# Reading a nanobody's interface with an acyl carrier protein

The target is an acyl carrier protein from Helicobacter, and the binder is a 126-residue nanobody.

Target sequence: MEIVEKLFQEIGREDVTRDMEDLLEDGIIDSVDVIAFLSAAEKYYNKPISADFIEFDSFSNFANIRAMLDRALQGQ

Starting design: QVQLVESGGGPVEAGGSLRLSCAASGRTLSNFYVAWFRQAPGKEREFLSVLLWSLGLASIADSVKGRFTMSRDPAKITVYLQMNGLKPEDTAVYYCAAIASLRGRSVDYYDTYDDWGQGTQVTVSS

Predicted complex (target, then binder):
């Protein structure tokens, strides 16, 4: 299971799938979902995810979310 | 470190409105989670809202949803708490707090946050 998909399931959003675009822009996910997702990701990886790595389009789609996670988890 | 200064508190009649401000300064330009808490006399700090600065996204606690909203002004490096329909039970000291990473902690725990303002008093008369 792809990690972004797993994290959305962890926060109760299994309805959010990898084919979707403009997730935040179109209101498919909201602020509660973004913050819960980030907290779930930190628990999964057992590492902090600094808000410094989050950009305005980071939650537009699965590819962008995964890219943000990769940057944040490498400590860049 | 972020220095946080709350303002906008004061006396208000029941049913009234106030807008609290939390201005950030110092080495702040970084993205943060910024939260509002309040503490009534003899009670523990109560979580009200959190905003992810980079996206301007806010989440409001259920207890005040519909009455309170949170926003930001990037030009002033300031977050706001708009409080409408105020009640005597909203009387408390209101604090803003910030952190760069949740570190796997819940946003509604005050221990999650590293930087705190000194607070601003809100007093709602009956």
């Amino acid at each position: 299971m792809e990690i972004v998909e797993k994290l959305f399931q962890e926060i109760g959003r299994e309805d959010v799938t990898r084919d979707m675009e403009d997730l935040l822009e179109d209101g498919i996910i909201d602020s509660v979902d973004v913050i819960a997702f980030l907290s779930a990701a930190e628990k999964y990886y057992n590492k902090p995810i600094s808000a410094d790595f989050i950009e305005f389009d980071s939650f537009s789609n699965f590819a962008n979310i995964r890219a943000m996670l990769d940057r944040a988890l490498q400590g860049q | 470190q972020v220095q946080l200064v709350e303002s906008g508190g004061g006396p208000v009649e029941a049913g009234g409105s106030l807008r609290l401000s939390c201005a950030a300064s110092g080495r702040t330009l970084s993205n943060f989670y910024v939260a509002w808490f309040r503490q009534a006399p003899g009670k523990e700090r109560e979580f009200l809202s959190v905003l992810l600065w980079s996206l301007g996204l806010a989440s409001i606690a259920d207890s005040v949803k519909g009455r309170f909203t949170m926003s930001r002004d990037p030009a002033k490096i300031t977050v706001y708490l708009q409080m409408n329909g105020l009640k005597p039970e909203d009387t408390a000291v209101y604090y803003c707090a910030a952190i760069a990473s949740l570190r796997g902690r819940s946003v509604d725990y005050y221990d999650t946050y590293d930087d705190w303002g000194q607070g601003t008093q809100v007093t709602v008369s009956s």

Residues are numbered sequentially along each chain, without an antibody numbering scheme. Every structure and outcome here is a computer prediction, and none has been measured.

The starting design uses all three binding loops. In CDR1, N31 rests against target D52 and Y33 against target I35. In CDR2, L52, S54 and L55 gather around target I54, with L55 also reaching target F56. Binder L57 lies on target L24, S31 and V34, and the backbone of binder A58 hydrogen-bonds to target S31.

In CDR3, A100 forms a backbone-to-backbone hydrogen bond with target A51, and L102 lies against target S39. Binder S101 and the backbones of binder R103 and G104 hydrogen-bond to target E42.

Each candidate makes one or two changes to the best design so far and is compared with it.

## CDR1 and the periphery

Problem: Binder V34 in CDR1 and Y110 in CDR3 make no lasting contact with the target. What does V34L/Y110P do?

Solution: The pair is predicted to be tolerated, with no clear gain, and is not kept. Neither new residue settles against the target, which probably explains why so little moves.

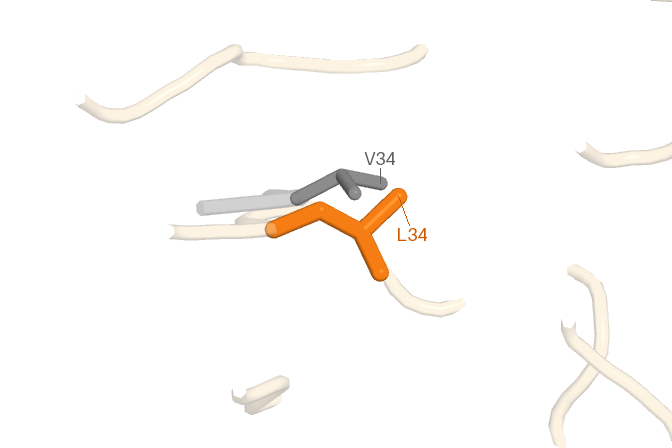
V34L, with no target residue near enough to draw; close-ups show old side chains in gray, new ones in orange and target residues in blue. Each close-up shows one of several predicted models, with close polar atoms joined by dashes; some don't hold up in repeat predictions, and the text doesn't count them.

Problem: Binder F32 only grazes target A51, and binder V34 stays clear of the target. How does F32Y/V34L fare?

Solution: Predicted binding is weaker, and the candidate has no reliable placement on the target. Since V34L was tolerated in the previous pair, suspicion falls on the added hydroxyl of Y32, though it is not tested alone.

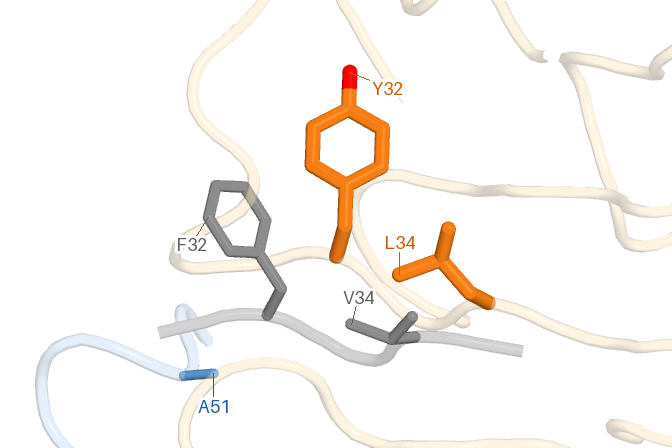
F32Y/V34L, with target A51.

## CDR3 beside target E42

Problem: Binder G104 hydrogen-bonds to target E42 through its backbone. What happens when G104A adds a methyl group?

Solution: The modelled interface is essentially unchanged, and glycine stays. A104 makes the same backbone bond, so there appears to be room for a small side chain but no reward for it.

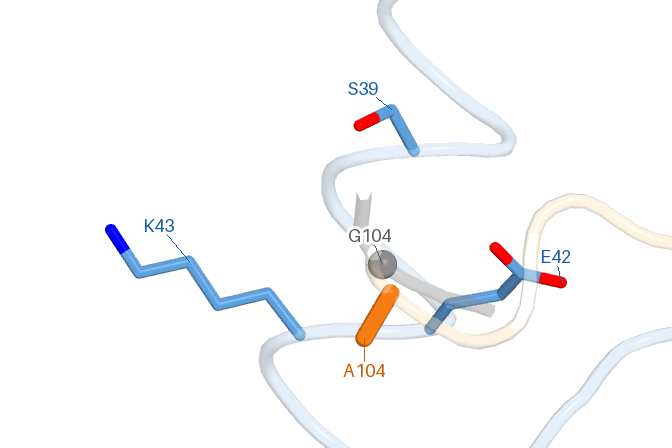
G104A, with target S39, E42 and K43.

Problem: G104Y puts an aromatic ring on that same backbone link to target E42. What follows?

Solution: This change is predicted to be damaging, and no convincing bound arrangement emerges. Because glycine and alanine both work, the likely difficulty is fitting a large ring so close to the target helix.

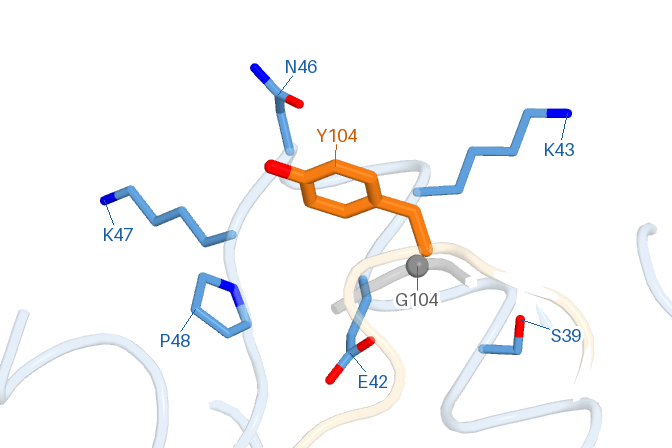
G104Y, with nearby target residues including S39, E42 and K43.

## CDR2 and CDR3 along target P48 to E55

Problem: Binder S54 in CDR2 sits against target I54. What is the effect of removing its hydroxyl with S54A?

Solution: The modelled interface improves, and this becomes the best design so far. A54 touches target I54 and E55. Binder L55 gains target L24 and V34, while binder L57 lets go of target V34. A small nonpolar side chain plausibly suits the neighbouring isoleucine and lets the loop settle against the hydrophobic surface.

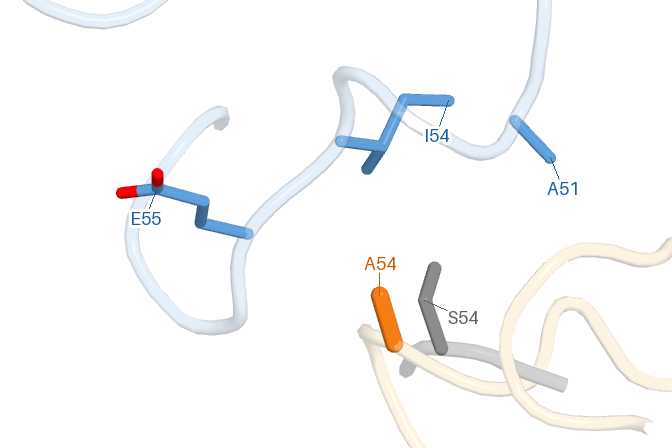
S54A, with target A51, I54 and E55.

Problem: In this design, binder S101 lightly brushes target E42, P48, I49 and S50. How does S101R, which brings a positive charge near that glutamate, perform?

Solution: Predicted binding is much weaker, and the nanobody cannot be placed with confidence. Arginine is probably too long for this confined spot. An opposite charge nearby helps only if the side chain fits.

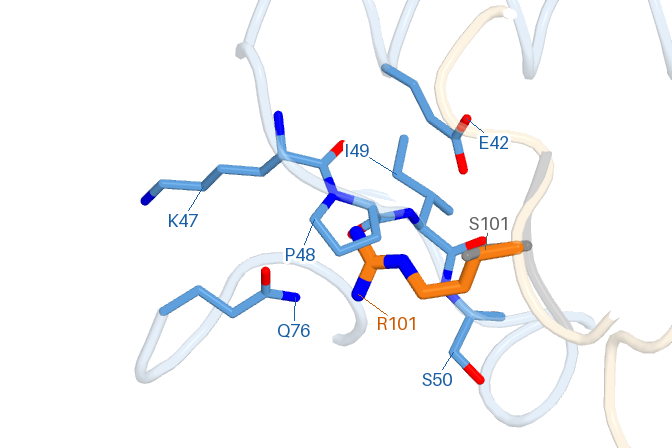
S101R laid onto the earlier design's pose, with target residues including E42, P48, I49 and S50.

Problem: Binder A54 touches target I54 and E55, while binder S101 skims target E42 and P48 to S50. What does A54V/S101T make of these sites?

Solution: The modelled interface deteriorates. V54 keeps target I54 but loses target E55, and T101 rests on target P48. Elsewhere, binder L52 leaves target I54, and binder N31 trades a hydrogen bond to target D52 for contact with target A51. Both new side chains branch close to the backbone and may nudge the loops aside, but their effects cannot be separated.

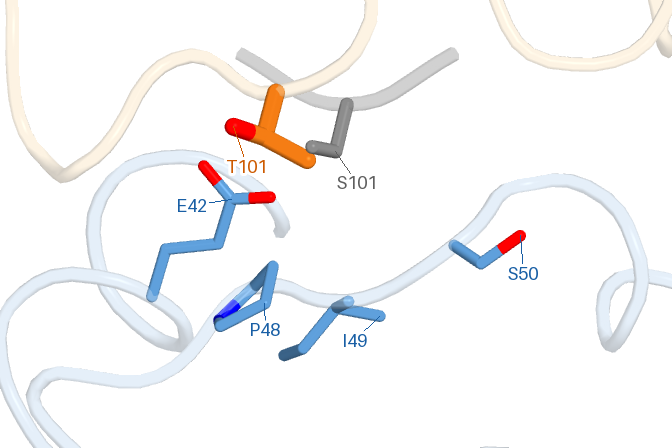
S101T, with target E42, P48, I49 and S50.

## The hydrophobic patch and its CDR1 border

Problem: Binder L52 leans on target I54, and binder S59 just reaches target S31 and V32. What comes of L52N/S59G?

Solution: The pair is predicted to be severely damaging, leaving no dependable model of the complex. Asparagine puts a polar amide against a hydrophobic surface, and glycine may loosen CDR2. Either could be responsible.

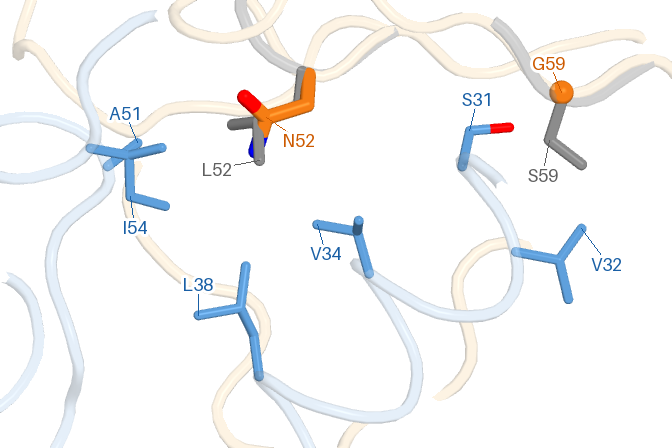
L52N/S59G laid onto the earlier design's pose, with target residues including S31, V32 and I54.

Problem: L52I keeps the binder residue facing target I54 hydrophobic but moves its branch point. How does it compare?

Solution: Predicted binding is weaker. I52 contacts target V34 and I35 instead of target I54. Binder L55 loses target V34, and binder N31 again exchanges its bond to target D52 for contact with target A51. In this setting, the different shape seems to disturb how the loops sit.

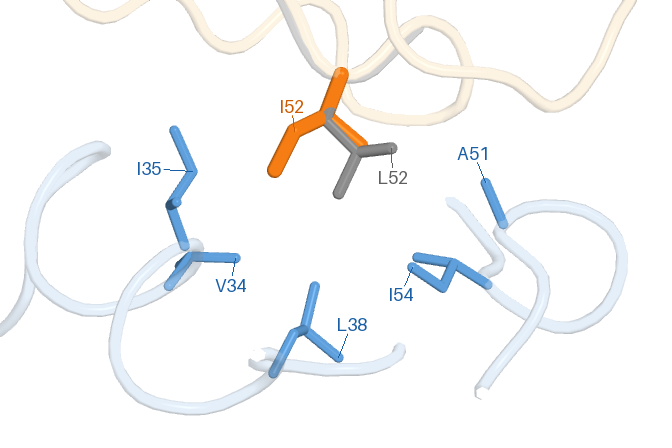
L52I, with target V34, I35, L38, A51 and I54.

Problem: In the best design so far, binder R27 forms a salt bridge with target D52, and binder F32 lies at the edge of target A51. What does R27A/F32T do?

Solution: The modelled interface deteriorates. A27 has no stable target contact, while T32 still just reaches target A51. Binder Y33 loses target A51 and binder L55 loses target L24 and V34, although binder L57 regains target V34 and binder S101 bonds to target E42. The missing salt bridge is a plausible cost, but the phenylalanine may also have supported the loop.

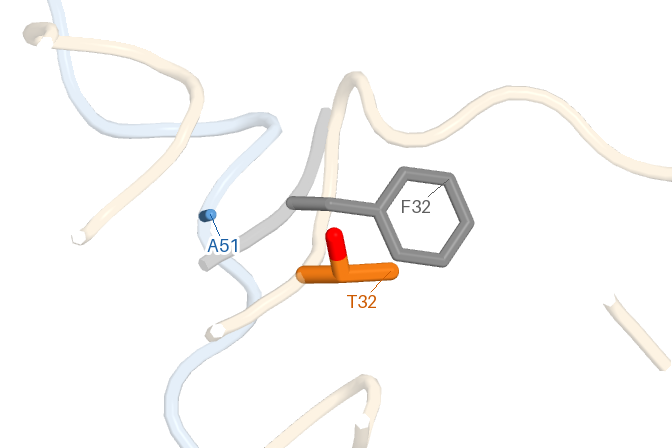
F32T, with target A51.

Problem: Binder L57 rests on target L24. What is the result of L57Y?

Solution: Predicted binding is far weaker, with no trustworthy placement for the nanobody. This part of the patch probably accommodates a compact aliphatic side chain better than a long, rigid ring with a polar tip.

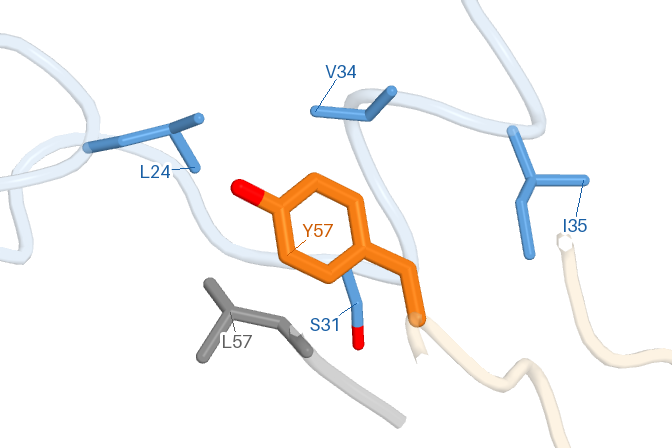
L57Y, with target L24, S31, V34 and I35.

Problem: Binder L52 still contacts target I54, with binder S59 at the fringe of target S31 and V32. How does L52D/S59G turn out?

Solution: The modelled interface deteriorates sharply, and the binding arrangement becomes uncertain. Burying a negative charge among hydrophobic residues is usually costly. However, this pair shares S59G with the asparagine candidate, so position 52 cannot take the blame alone.

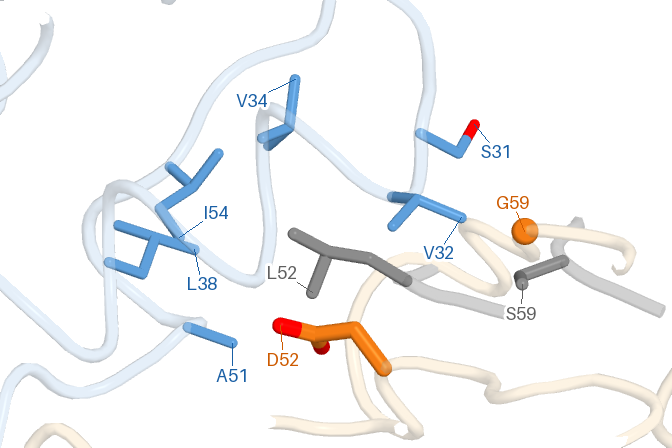
L52D/S59G, with target residues including S31, V32, V34 and I54.

## CDR3 and CDR2 around target D52 and I54

Problem: Binder A100 bonds backbone to backbone with target A51, and the backbone of binder R103 bonds to target E42. What does A100K/R103N bring?

Solution: The pair is predicted to be advantageous and joins S54A in the best design so far. Both residues keep their backbone bonds. K100 also lies against target D52 and forms a salt bridge with it, while binder N31 gives up its hydrogen bond there. The new charge pairing is an attractive explanation, though R103N may contribute.

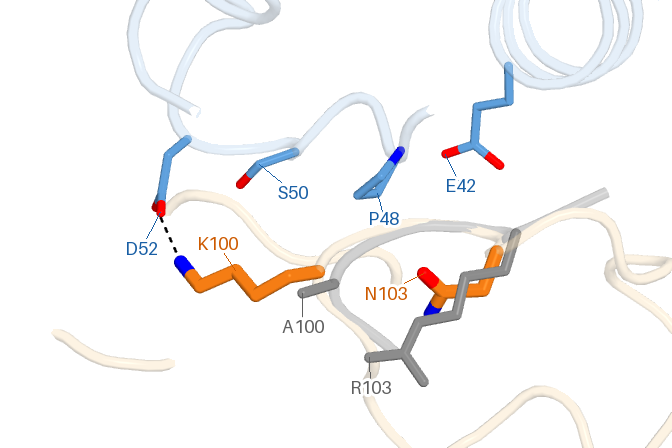
A100K/R103N, with target E42, P48, S50 and D52.

Problem: Binder L52 touches target I54, whereas binder Y109 in CDR3 has no persistent target contact. What happens with L52I/Y109D in this design?

Solution: Predicted binding is stronger, and both changes are carried forward. This time I52 stays on target I54, while D109 makes no lasting contact. The contacts do not explain the gain. L52I was unfavourable on its own earlier, so Y109D, the intervening CDR3 changes or their combination with isoleucine may make the difference.

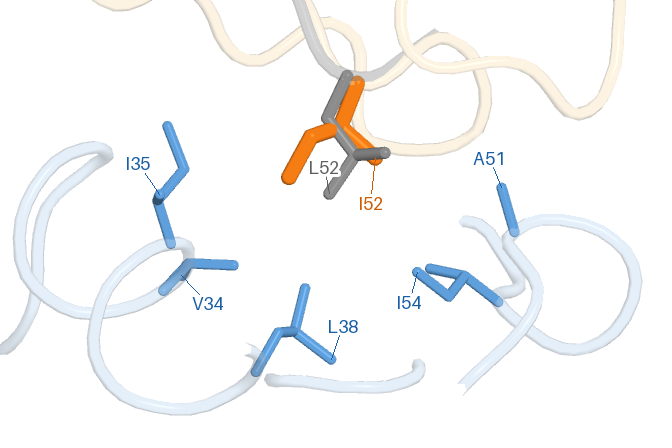
L52I, with target V34, I35, L38, A51 and I54.

Problem: Binder A54 contacts target I54 and E55, and the backbone of binder G104 bonds to target E42. How does A54E/G104A fare?

Solution: Predicted binding is much weaker. Both new residues retain those contacts, but binder I52 loses target I54. G104A alone was tolerated in an earlier design, so E54 is the likelier cause: it is larger than alanine and places a negative charge beside target E55.

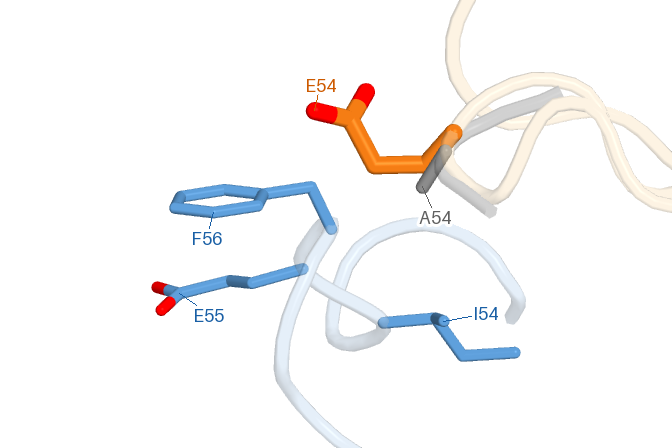
A54E, with target I54, E55 and F56.

Problem: Binder K100 bonds to the backbone of target A51, and both touches and forms a salt bridge with target D52. What does K100I do?

Solution: The change is predicted to be damaging. I100 keeps the backbone bond and still touches target D52, but the salt bridge is gone, and binder I52 slips off target I54. This supports the idea that lysine's charge matters, although isoleucine's branched shape could also play a part.

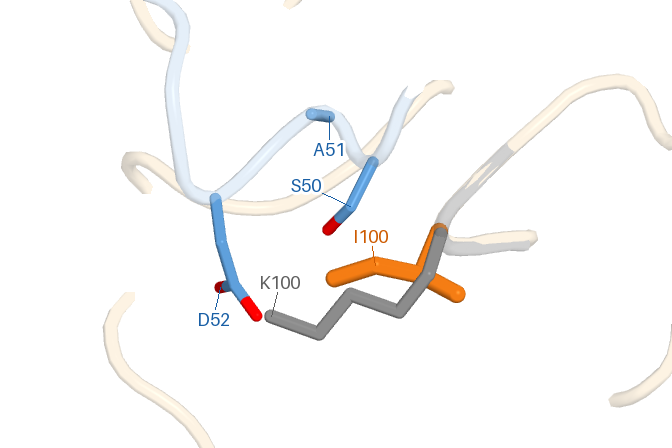
K100I, with target S50, A51 and D52.

Problem: Binder F32 makes glancing contact with target A51, and binder A54 lies against target I54 and E55. What follows when F32Y/A54S adds a hydroxyl to each?

Solution: The modelled interface deteriorates. Y32 remains at the margin of target A51, while S54 touches target E55 and hydrogen-bonds to the backbone of target I54. An added hydrogen bond need not be a net gain. The result fits the earlier preference for alanine over serine, but F32Y may share the cost.

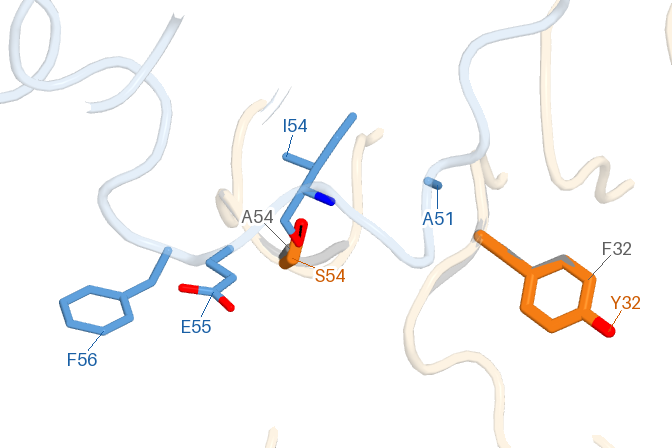
F32Y/A54S, with target A51, I54, E55 and F56.

## What this target wants from a binder

The best design overall carries L52I/S54A/A100K/R103N/Y109D. Its interface is modelled with confidence, and its predicted binding is much stronger than that of the starting design.

Final design: QVQLVESGGGPVEAGGSLRLSCAASGRTLSNFYVAWFRQAPGKEREFLSVLIWALGLASIADSVKGRFTMSRDPAKITVYLQMNGLKPEDTAVYYCAAIKSLNGRSVDDYDTYDDWGQGTQVTVSS

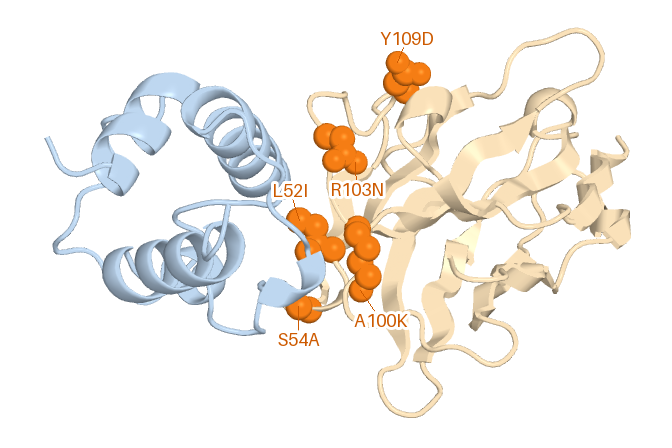
The final complex, with the target in pale blue, the binder in pale orange and side chains that differ from the start as orange spheres.

The predictions favor aliphatic CDR2 side chains over the hydrophobic patch formed by target L24, V34, I54, F56 and F59. Binder L55 and L57 cover much of it, and position 52 meets target I54, with the choice of leucine or isoleucine depending on the rest of the design. At binder position 54, small, nonpolar alanine does best.

In CDR3, they favor lysine at binder position 100, which pairs with target D52 while its backbone holds target A51. The backbone of binder residues 102 to 104 engages target E42, and the flanking positions seem best kept small, with serine at 101 and glycine or alanine at 104.

They disfavor arginine at binder position 101, tyrosine at 57 or 104, and isoleucine at 100. Evidence from paired changes also argues, less firmly, against glutamate or valine at binder position 54, replacing binder R27 or F32, and combining a polar residue at 52 with glycine at 59.